Q: The target is thiamine diphosphokinase from Aerococcaceae.

Target sequence: MATACVIVCGGGPNPALDQIENLIQAYDQVYFVGADRGALRLVKAGYVLDVALGDFDSVSEEERQVIEAHSQEFQAFPSEKDDTDGHLALDLAMNRWPEADYVALGFLGERGGRLDHFLANIWLAHQPRFQAGLSRLTLLEAHHKVRFLEPGQHVLAYEPCLYLSVISLTPVQGLTIQGAKYTLPATDYASPQSLISNEYKASQEPVEIAFESGLVMIFWVNQV

Starting binder: MRRYFGLTEEEAIGSARALAPILVSMAEDEEEIRNALRALLPPFEDSEEFRELLAEIVEKFRRR

Co-folded model of the target and the binder:
């Protein structure tokens, strides 16, 4: 675990702002980056932003002034066709604090938690600019959580959830799952695979994931 | 061979197929699935492989 965490809040509905106090308790230092309406949500929750950025065309002039007054840095940009303000904010966070952990909140987008924004946020795992920080990134939503694993051995501590899904985003070699309700001996998959709906055991022991090559996503679901 | 974020079409389609259960579980209608896949795979949206993947996911969605 890094000594610092950067909280990046995007414009998606119902960001898990109630998790922020837990993060403040867990890290020596917490930084705040807000994109678009996510910046307003952080300020309204009582936080001072290290950076606010975006096009801000979805907030009123009064709201913009509140954001600007409570941000150490304010960057207004026109929207780019092939990039979201959330992705710009995450890119800034990884460049400014390259050794931090990152928690992304509200990354579903303005259009009512649109599925395309959620998937685009998972797809960031393929973007070269995020690869150096990918293993330290958590996408945290109200009812689900996403993490990305690089080759090696990983211990997933017990936490309450309905399902734990293991999804290879690439071919994978030597994929092993231990300690879960459904185990997997070391297995090679020549194409991406979706091993959905696993669970922690009732004994609450950790789940262990190992693989020799590839990129694996872990998807926790707390409510269907 | 066309690439997208360093992925070939086969690699990108395969990665997107692994996300199909998420699409099926989270979508409210078929149009949302179609829009999400087009946004995910813009360089390949006119390919036969893309259309086959879309049809596969829509069929699974109809049976949920």
């Amino acid at each position: 675990m890094a000594t610092a965490c950067v909280i990046v809040c995007g414009g998606g509905p119902n960001p898990a702002l109630d998790q922020i106090e837990n993060l403040i308790q867990a890290y020596d230092q917490v930084y705040f980056v807000g994109a678009d309406r996510g910046a307003l949500r952080l300020v309204k929750a009582g936080y001072v932003l290290d950076v606010a950025l975006g096009d801000f065309d979805s907030v009123s002039e009064e709201e913009r002034q509140v954001i600007e007054a409570h941000s150490q840095e304010f960057q207004a940009f026109p929207s780019e066709k092939d990039d979201t303000d959330g992705h710009l904010a995450l890119d800034l966070a990884m460049n400014r604090w390259p050794e931090a952990d990152y928690v992304a909140l509200g990354f579903l987008g303005e259009r009512g938690g649109r599925l395309d924004h959620f998937l685009a946020n998972i797809w960031l795992a393929h973007q070269p600019r995020f690869q150096a920080g990918l293993s330290r990134l958590t996408l945290l939503e109200a009812h689900h959580k996403v993490r990305f694993l690089e080759p090696g051995q990983h211990v997933l501590a017990y936490e309450p959830c309905l399902y734990l899904s293991v999804i290879s985003l690439t071919p994978v070699q030597g994929l092993t799952i231990q300690g879960a309700k459904y185990t997997l001996p070391a297995t090679d998959y020549a194409s991406p695979q979706s091993l959905i709906s696993n669970e922690y055991k009732a004994s609450q022991e950790p789940v262990e994931i190992a693989f020799e090559s590839g990129l694996v996503m872990i998807f926790w679901v707390n409510q269907v | 061979m066309r690439r997208y974020f360093g992925l070939t079409e086969e690699e990108a389609i395969g990665s997107a197929r692994a996300l199909a259960p998420i699409l099926v579980s989270m979508a409210e209608d078929e149009e949302e699935i179609r829009n999400a896949l087009r946004a995910l795979l813009p360089p390949f949206e006119d390919s036969e492989e893309f259309r086959e993947l879309l049809a596969e996911i829509v069929e699974k969605f109809r049976r949920r």

A: Nothing here rests on binding measurements; every structure and outcome is a computed prediction.

Q: The binder's Met26, in its first helix, touches the target's Leu115 and Phe118. How does tryptophan in place of Met26 alter the interaction?

A: The predicted interaction is greatly enhanced, and this design becomes the template for further changes. Trp26 lies against the target's Arg111, Phe118, His144 and Phe219, and the binder's Ser25 gains hydrogen bonds to Arg111. The broad ring probably covers this largely aromatic patch better than methionine can.

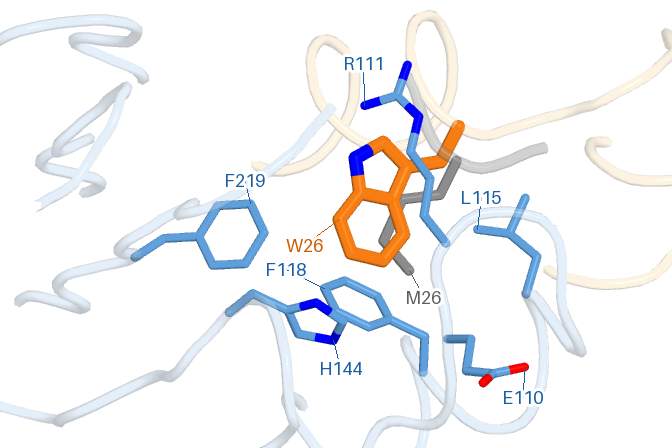
Tryptophan (orange) in place of Met26 (gray), with target residues in blue, including Arg111, Phe118, His144 and Phe219. The close-ups each come from a single predicted structure, whose polar contacts are dashed; some don't hold up in repeat predictions, and the text doesn't count them.

Q: Ser15, in the binder's first helix, touches the target's Trp123 and hydrogen-bonds to His126 and the Leu169 backbone. True or false: glutamine in place of Ser15 binds less tightly than the template.

A: True, predicted binding is far weaker. The binder cannot be placed reliably on the target, so the new contacts are unknown. Glutamine may be too long for the space where serine makes its bonds.

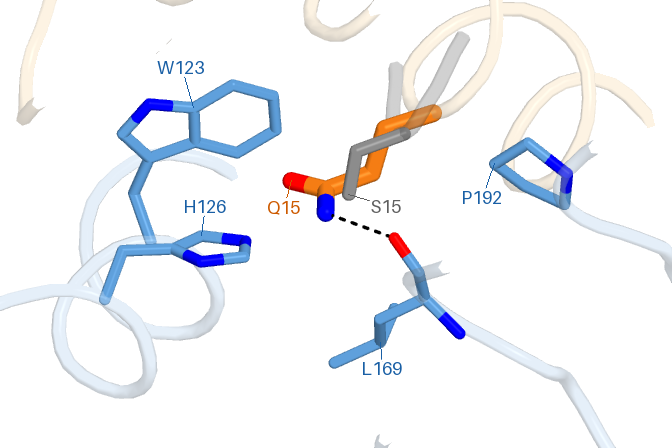
Glutamine in place of Ser15, with the target's Trp123, His126, Leu169 and Pro192.

Q: Glu28, in a binder loop, grazes the target's Gly112. What does glutamine in place of Glu28 do to complex formation?

A: It is predicted to leave it about the same, so the template stays. Gln28 hydrogen-bonds to the Gly112 backbone, while the binder's Leu19 loses touch with the target's Ile167. A bond at this edge may do little more than replace one to water.

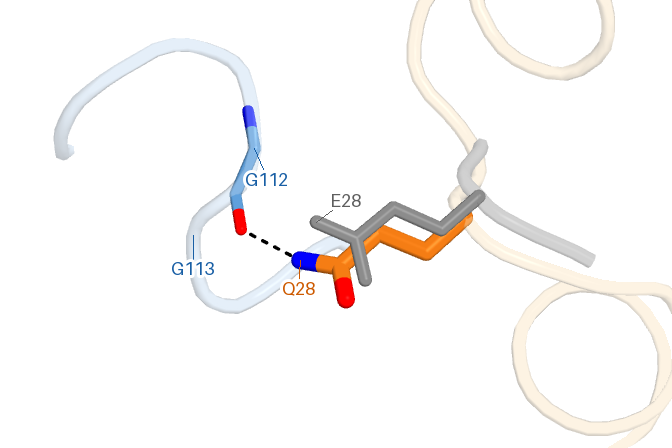
Glutamine in place of Glu28, with the target's Gly112 and Gly113.

Q: Leu40, in the binder's second helix, rests against the target's Leu119 and Trp123. Is methionine in place of Leu40 a good or bad idea for binding?

A: A good idea: predicted affinity rises, and the template now carries both Trp26 and Met40. Methionine keeps both contacts, and its backbone gains a hydrogen bond to Trp123. Nearby, the binder's Ala36 trades the target's Asp116 for Leu119, and Ala39 picks up Asp116. The flexible, unbranched side chain may let the helix settle more comfortably.

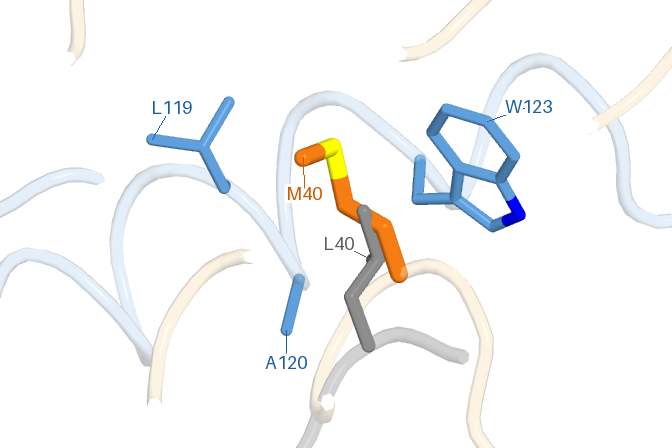
Methionine in place of Leu40, with the target's Leu119, Ala120 and Trp123.

Q: The binder's Ser15 still touches the target's Trp123 and bonds to His126 and Leu169. Would asparagine in place of Ser15 bind more weakly or more strongly than the template?

A: Much more weakly, the prediction says, and no dependable binding arrangement emerges. Asparagine is shorter than glutamine, but its amide is probably still too bulky to stand in for a hydroxyl.

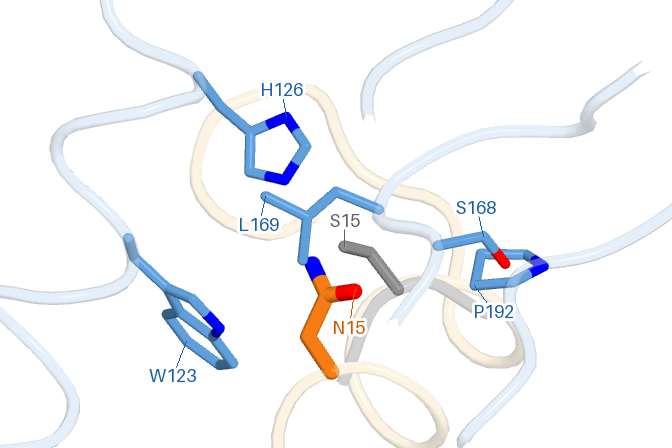
Asparagine in place of Ser15, with the target's Trp123, His126, Ser168 and Leu169.

Q: Leu23, in the binder's first helix, contacts the target's Leu119. Does phenylalanine in place of Leu23 hurt or help?

A: It hurts predicted binding. Phe23 still meets Leu119, but the binder's Ser25 loses a hydrogen bond to the target's Arg111, and contacts along the second helix shift. The ring reaches no new partner and may nudge its neighbours aside.

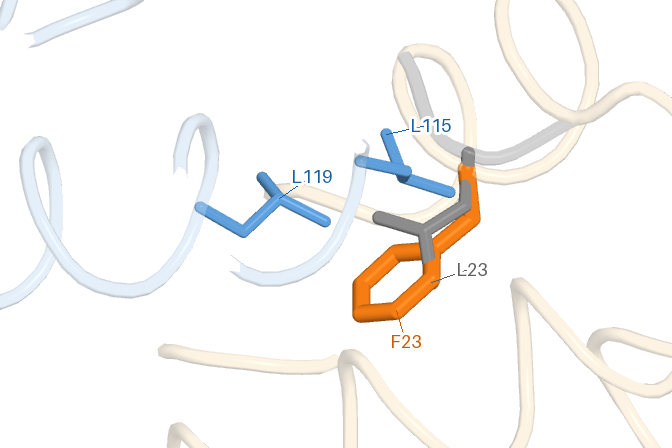
Phenylalanine in place of Leu23, with the target's Leu115 and Leu119.

Q: With Met40 now in the template, how does glutamine in place of Ser15, the binder's link to the target's Trp123, His126 and Leu169, alter the interaction?

A: The modelled interaction is again sharply diminished, and the binder's position is uncertain. Met40 apparently cannot make up for losing the small hydroxyl.

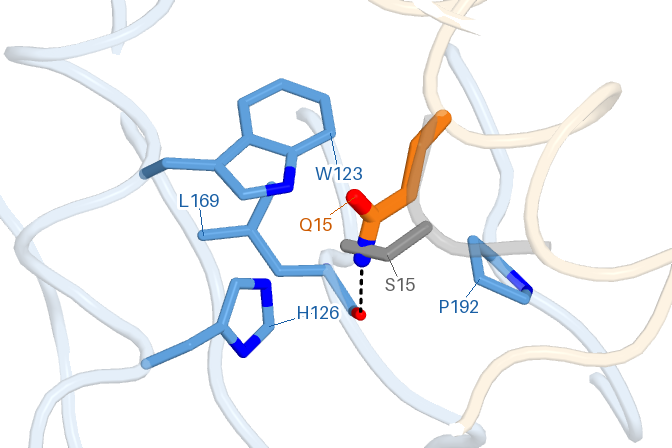
Glutamine in place of Ser15, with the target's Trp123, His126, Leu169 and Pro192.

Q: Glu32, in the binder's second helix, only brushes the target's Gly113 and Leu115. True or false: aspartate in place of Glu32 binds less tightly than the template.

A: False; predicted binding is roughly equal, and Glu32 stays. Asp32 keeps the charge and just skims Leu115. Neither acid seems to contribute much contact.

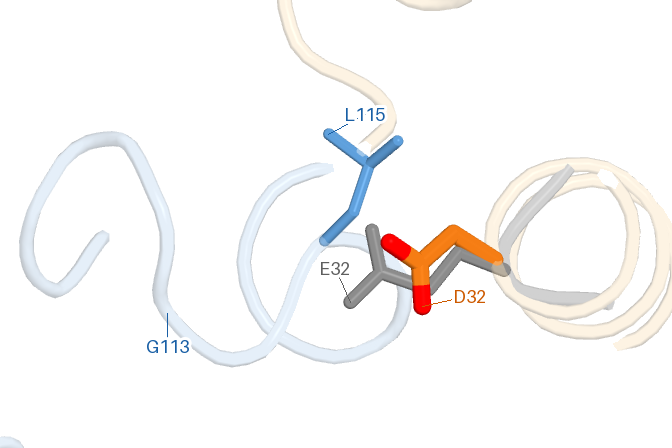
Aspartate in place of Glu32, with the target's Gly113 and Leu115.

Q: Ala16, in the binder's first helix, sits against the target's Trp123. What does valine in place of Ala16 do to complex formation?

A: Complex formation is predicted to be strongly disfavoured. Val16 still touches Trp123, and the binder's Leu7 and Ala12 now do too, but Leu19 loses that contact. The branched side chain probably disturbs a close fit around the ring, and valine also suits a helix less well than alanine.

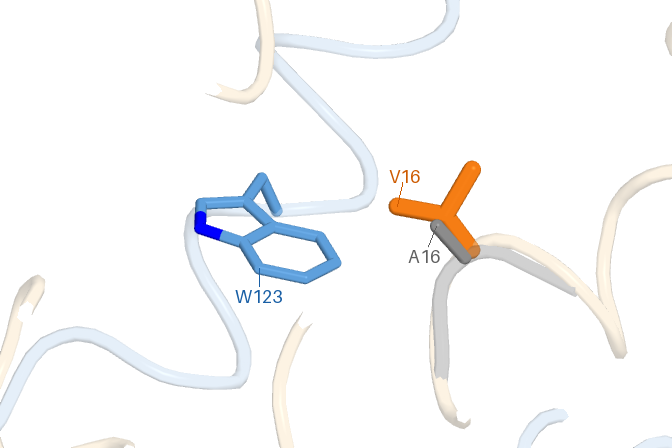
Valine in place of Ala16, with the target's Trp123.

Q: Ser25, in the binder's first helix, hydrogen-bonds to the target's Arg111 through both side chain and backbone. Is glutamate in place of Ser25 a good or bad idea?

A: Neither, really. Predicted binding holds steady, and the template keeps serine. Glu25 retains the backbone bond, forms a salt bridge with Arg111 and hydrogen-bonds to the target's Tyr163. The cost of drawing charged groups out of water may cancel the gain.

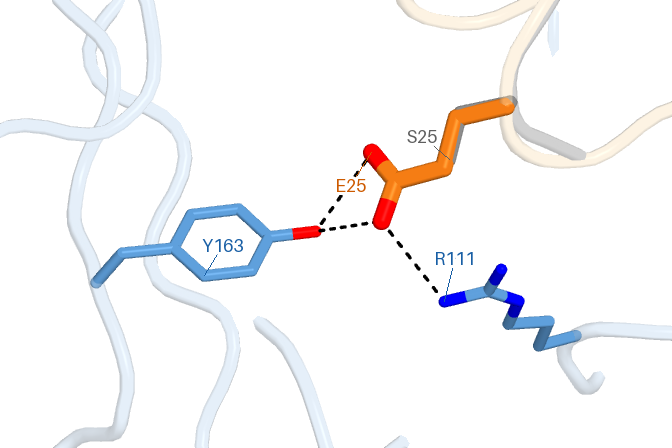
Glutamate in place of Ser25, with the target's Arg111 and Tyr163.

Q: The binder's Trp26 contacts the target's Arg111, Phe118, His144 and Phe219. Would methionine in place of Trp26 bind more weakly or more strongly?

A: More weakly, by prediction. Met26 returns to the target's Leu115 and Phe118, and the binder's Ser25 loses both bonds to Arg111. This reversal suggests that the ring's wider reach still matters with Met40 present.

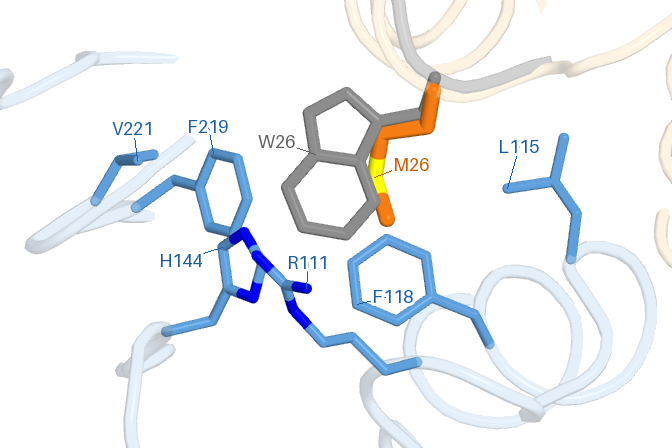
Methionine in place of Trp26, with the target's Arg111, Leu115, Phe118, His144 and Phe219.

Q: The binder's Met40 touches the target's Leu119 and Trp123, with a backbone bond to the latter. Does arginine in place of Met40 hurt or help?

A: It hurts badly in the prediction. Arg40 forms a salt bridge and a hydrogen bond with the target's Asp116 and touches Leu119 and Ala120, but gives up Trp123 entirely. The binder's Leu19 and Ala36 also lose Leu119. A charge pair seems poor compensation for this nonpolar packing.

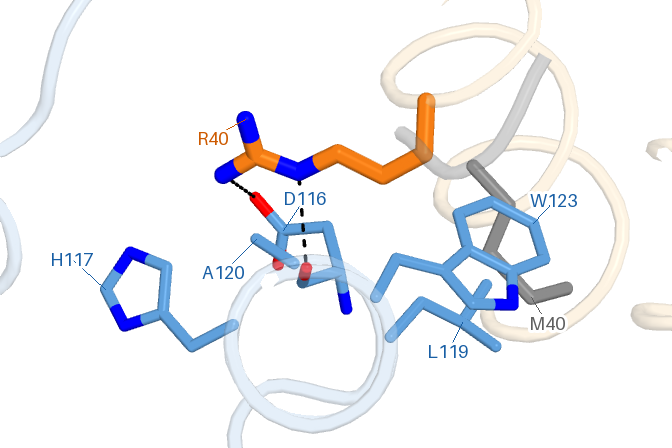
Arginine in place of Met40, with the target's Asp116, Leu119, Ala120 and Trp123.

Q: Ala12, in the binder's first helix, has only glancing contact with the target's Trp123. How does threonine in place of Ala12 alter the interaction?

A: The predicted interaction is greatly diminished. Thr12 makes fuller contact with Trp123, while the binder's Ala36 loses the target's Leu119. These small shifts hardly explain so large a drop, though crowding or threonine's poorer fit in helices may contribute.

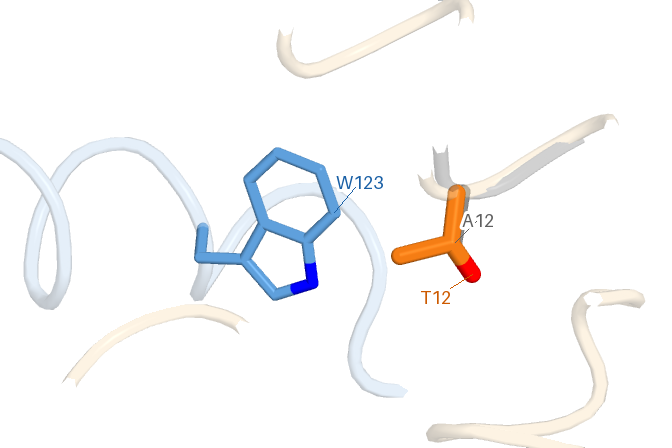
Threonine in place of Ala12, with the target's Trp123.

Q: True or false: isoleucine in place of Ala16, the binder residue resting on the target's Trp123, binds less tightly than the template.

A: True, it is predicted to bind far less tightly. Ile16 keeps the contact, but the binder's Leu19 loses both Trp123 and Leu119. As with valine, branching and bulk probably push the surfaces out of their close fit.

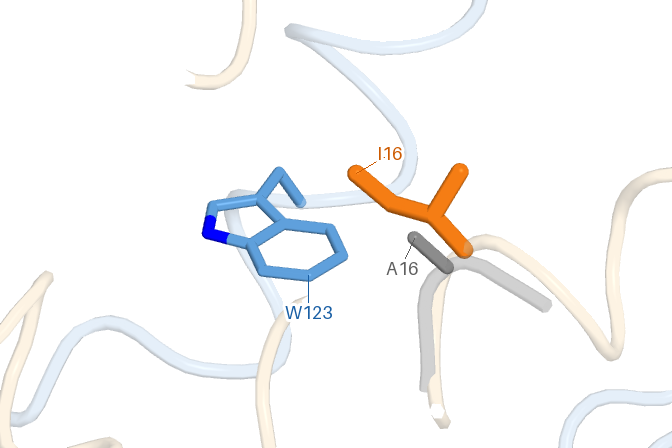
Isoleucine in place of Ala16, with the target's Trp123.

Q: Ala39, in the binder's second helix, touches the target's Asp116. What does leucine in place of Ala39 do to complex formation?

A: It is predicted to be disfavoured. Leu39 reaches the target's Ala120 as well as Asp116, while the binder's Ala36 trades Leu115 for Asp116. A larger greasy group beside the aspartate may shield its charge from water or shift the helix.

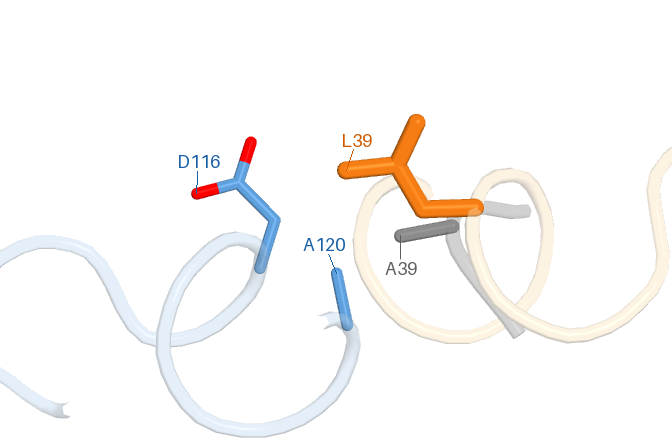
Leucine in place of Ala39, with the target's Asp116 and Ala120.

Q: Ala27, in the loop after the binder's first helix, lightly touches the target's Leu115. Is aspartate in place of Ala27 a good or bad idea?

A: A bad idea: predicted binding drops steeply, and the complex cannot be modelled with confidence. Aspartate may put a charge against nonpolar Leu115 or upset the loop, but there are no reliable contacts to judge by.

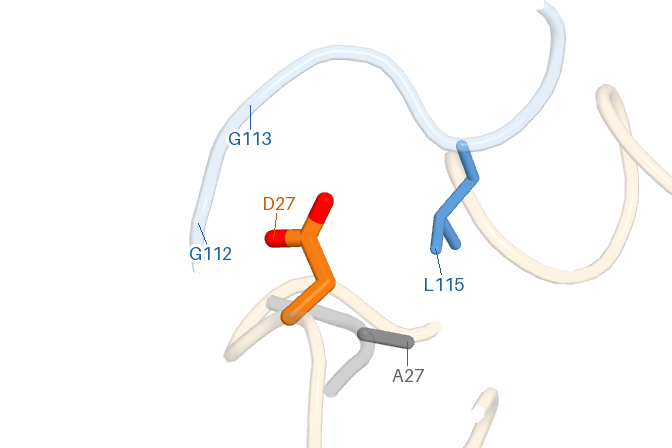
Aspartate in place of Ala27, with the target's Gly112, Gly113 and Leu115.

Q: Which design is best overall?

A: The one with tryptophan in place of Met26 and methionine in place of Leu40. It is predicted to bind far better than the starting binder, with a confidently modelled interface.

Its sequence: MRRYFGLTEEEAIGSARALAPILVSWAEDEEEIRNALRAMLPPFEDSEEFRELLAEIVEKFRRR

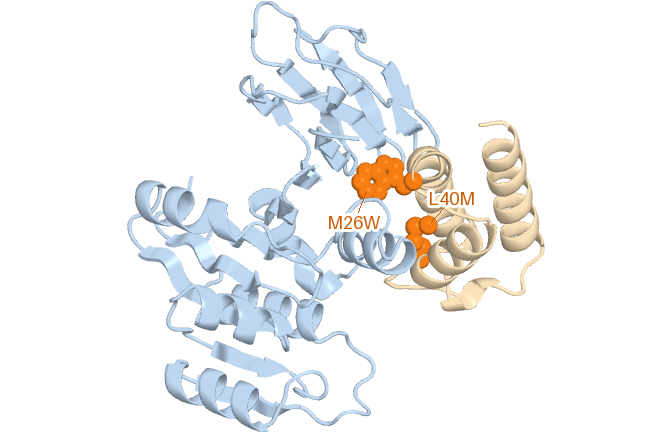
The whole final complex, with the target pale blue, the binder pale orange and the changed side chains as orange spheres.

Q: What does this target want from a binder?

A: The predictions favour nonpolar cover for the target's Phe118, Leu119 and Trp123. On the binder, that means tryptophan at 26, reaching across to His144 and Phe219, methionine at 40 against Leu119 and Trp123, and leucine over phenylalanine at 23. The binder's Phe5, Leu19 and Ile22 also supply nonpolar contacts, though they are never varied here.

Small residues are favoured elsewhere on the binder: serine at 15, bonding to the target's His126 and Leu169, and alanine at 12, 16, 27 and 39. The polar swaps at 25, 28 and 32 make little predicted difference. The predictions argue against amides at 15, branched side chains at 12 and 16, leucine at 39, aspartate at 27 and arginine at 40, even where they add a contact or a salt bridge.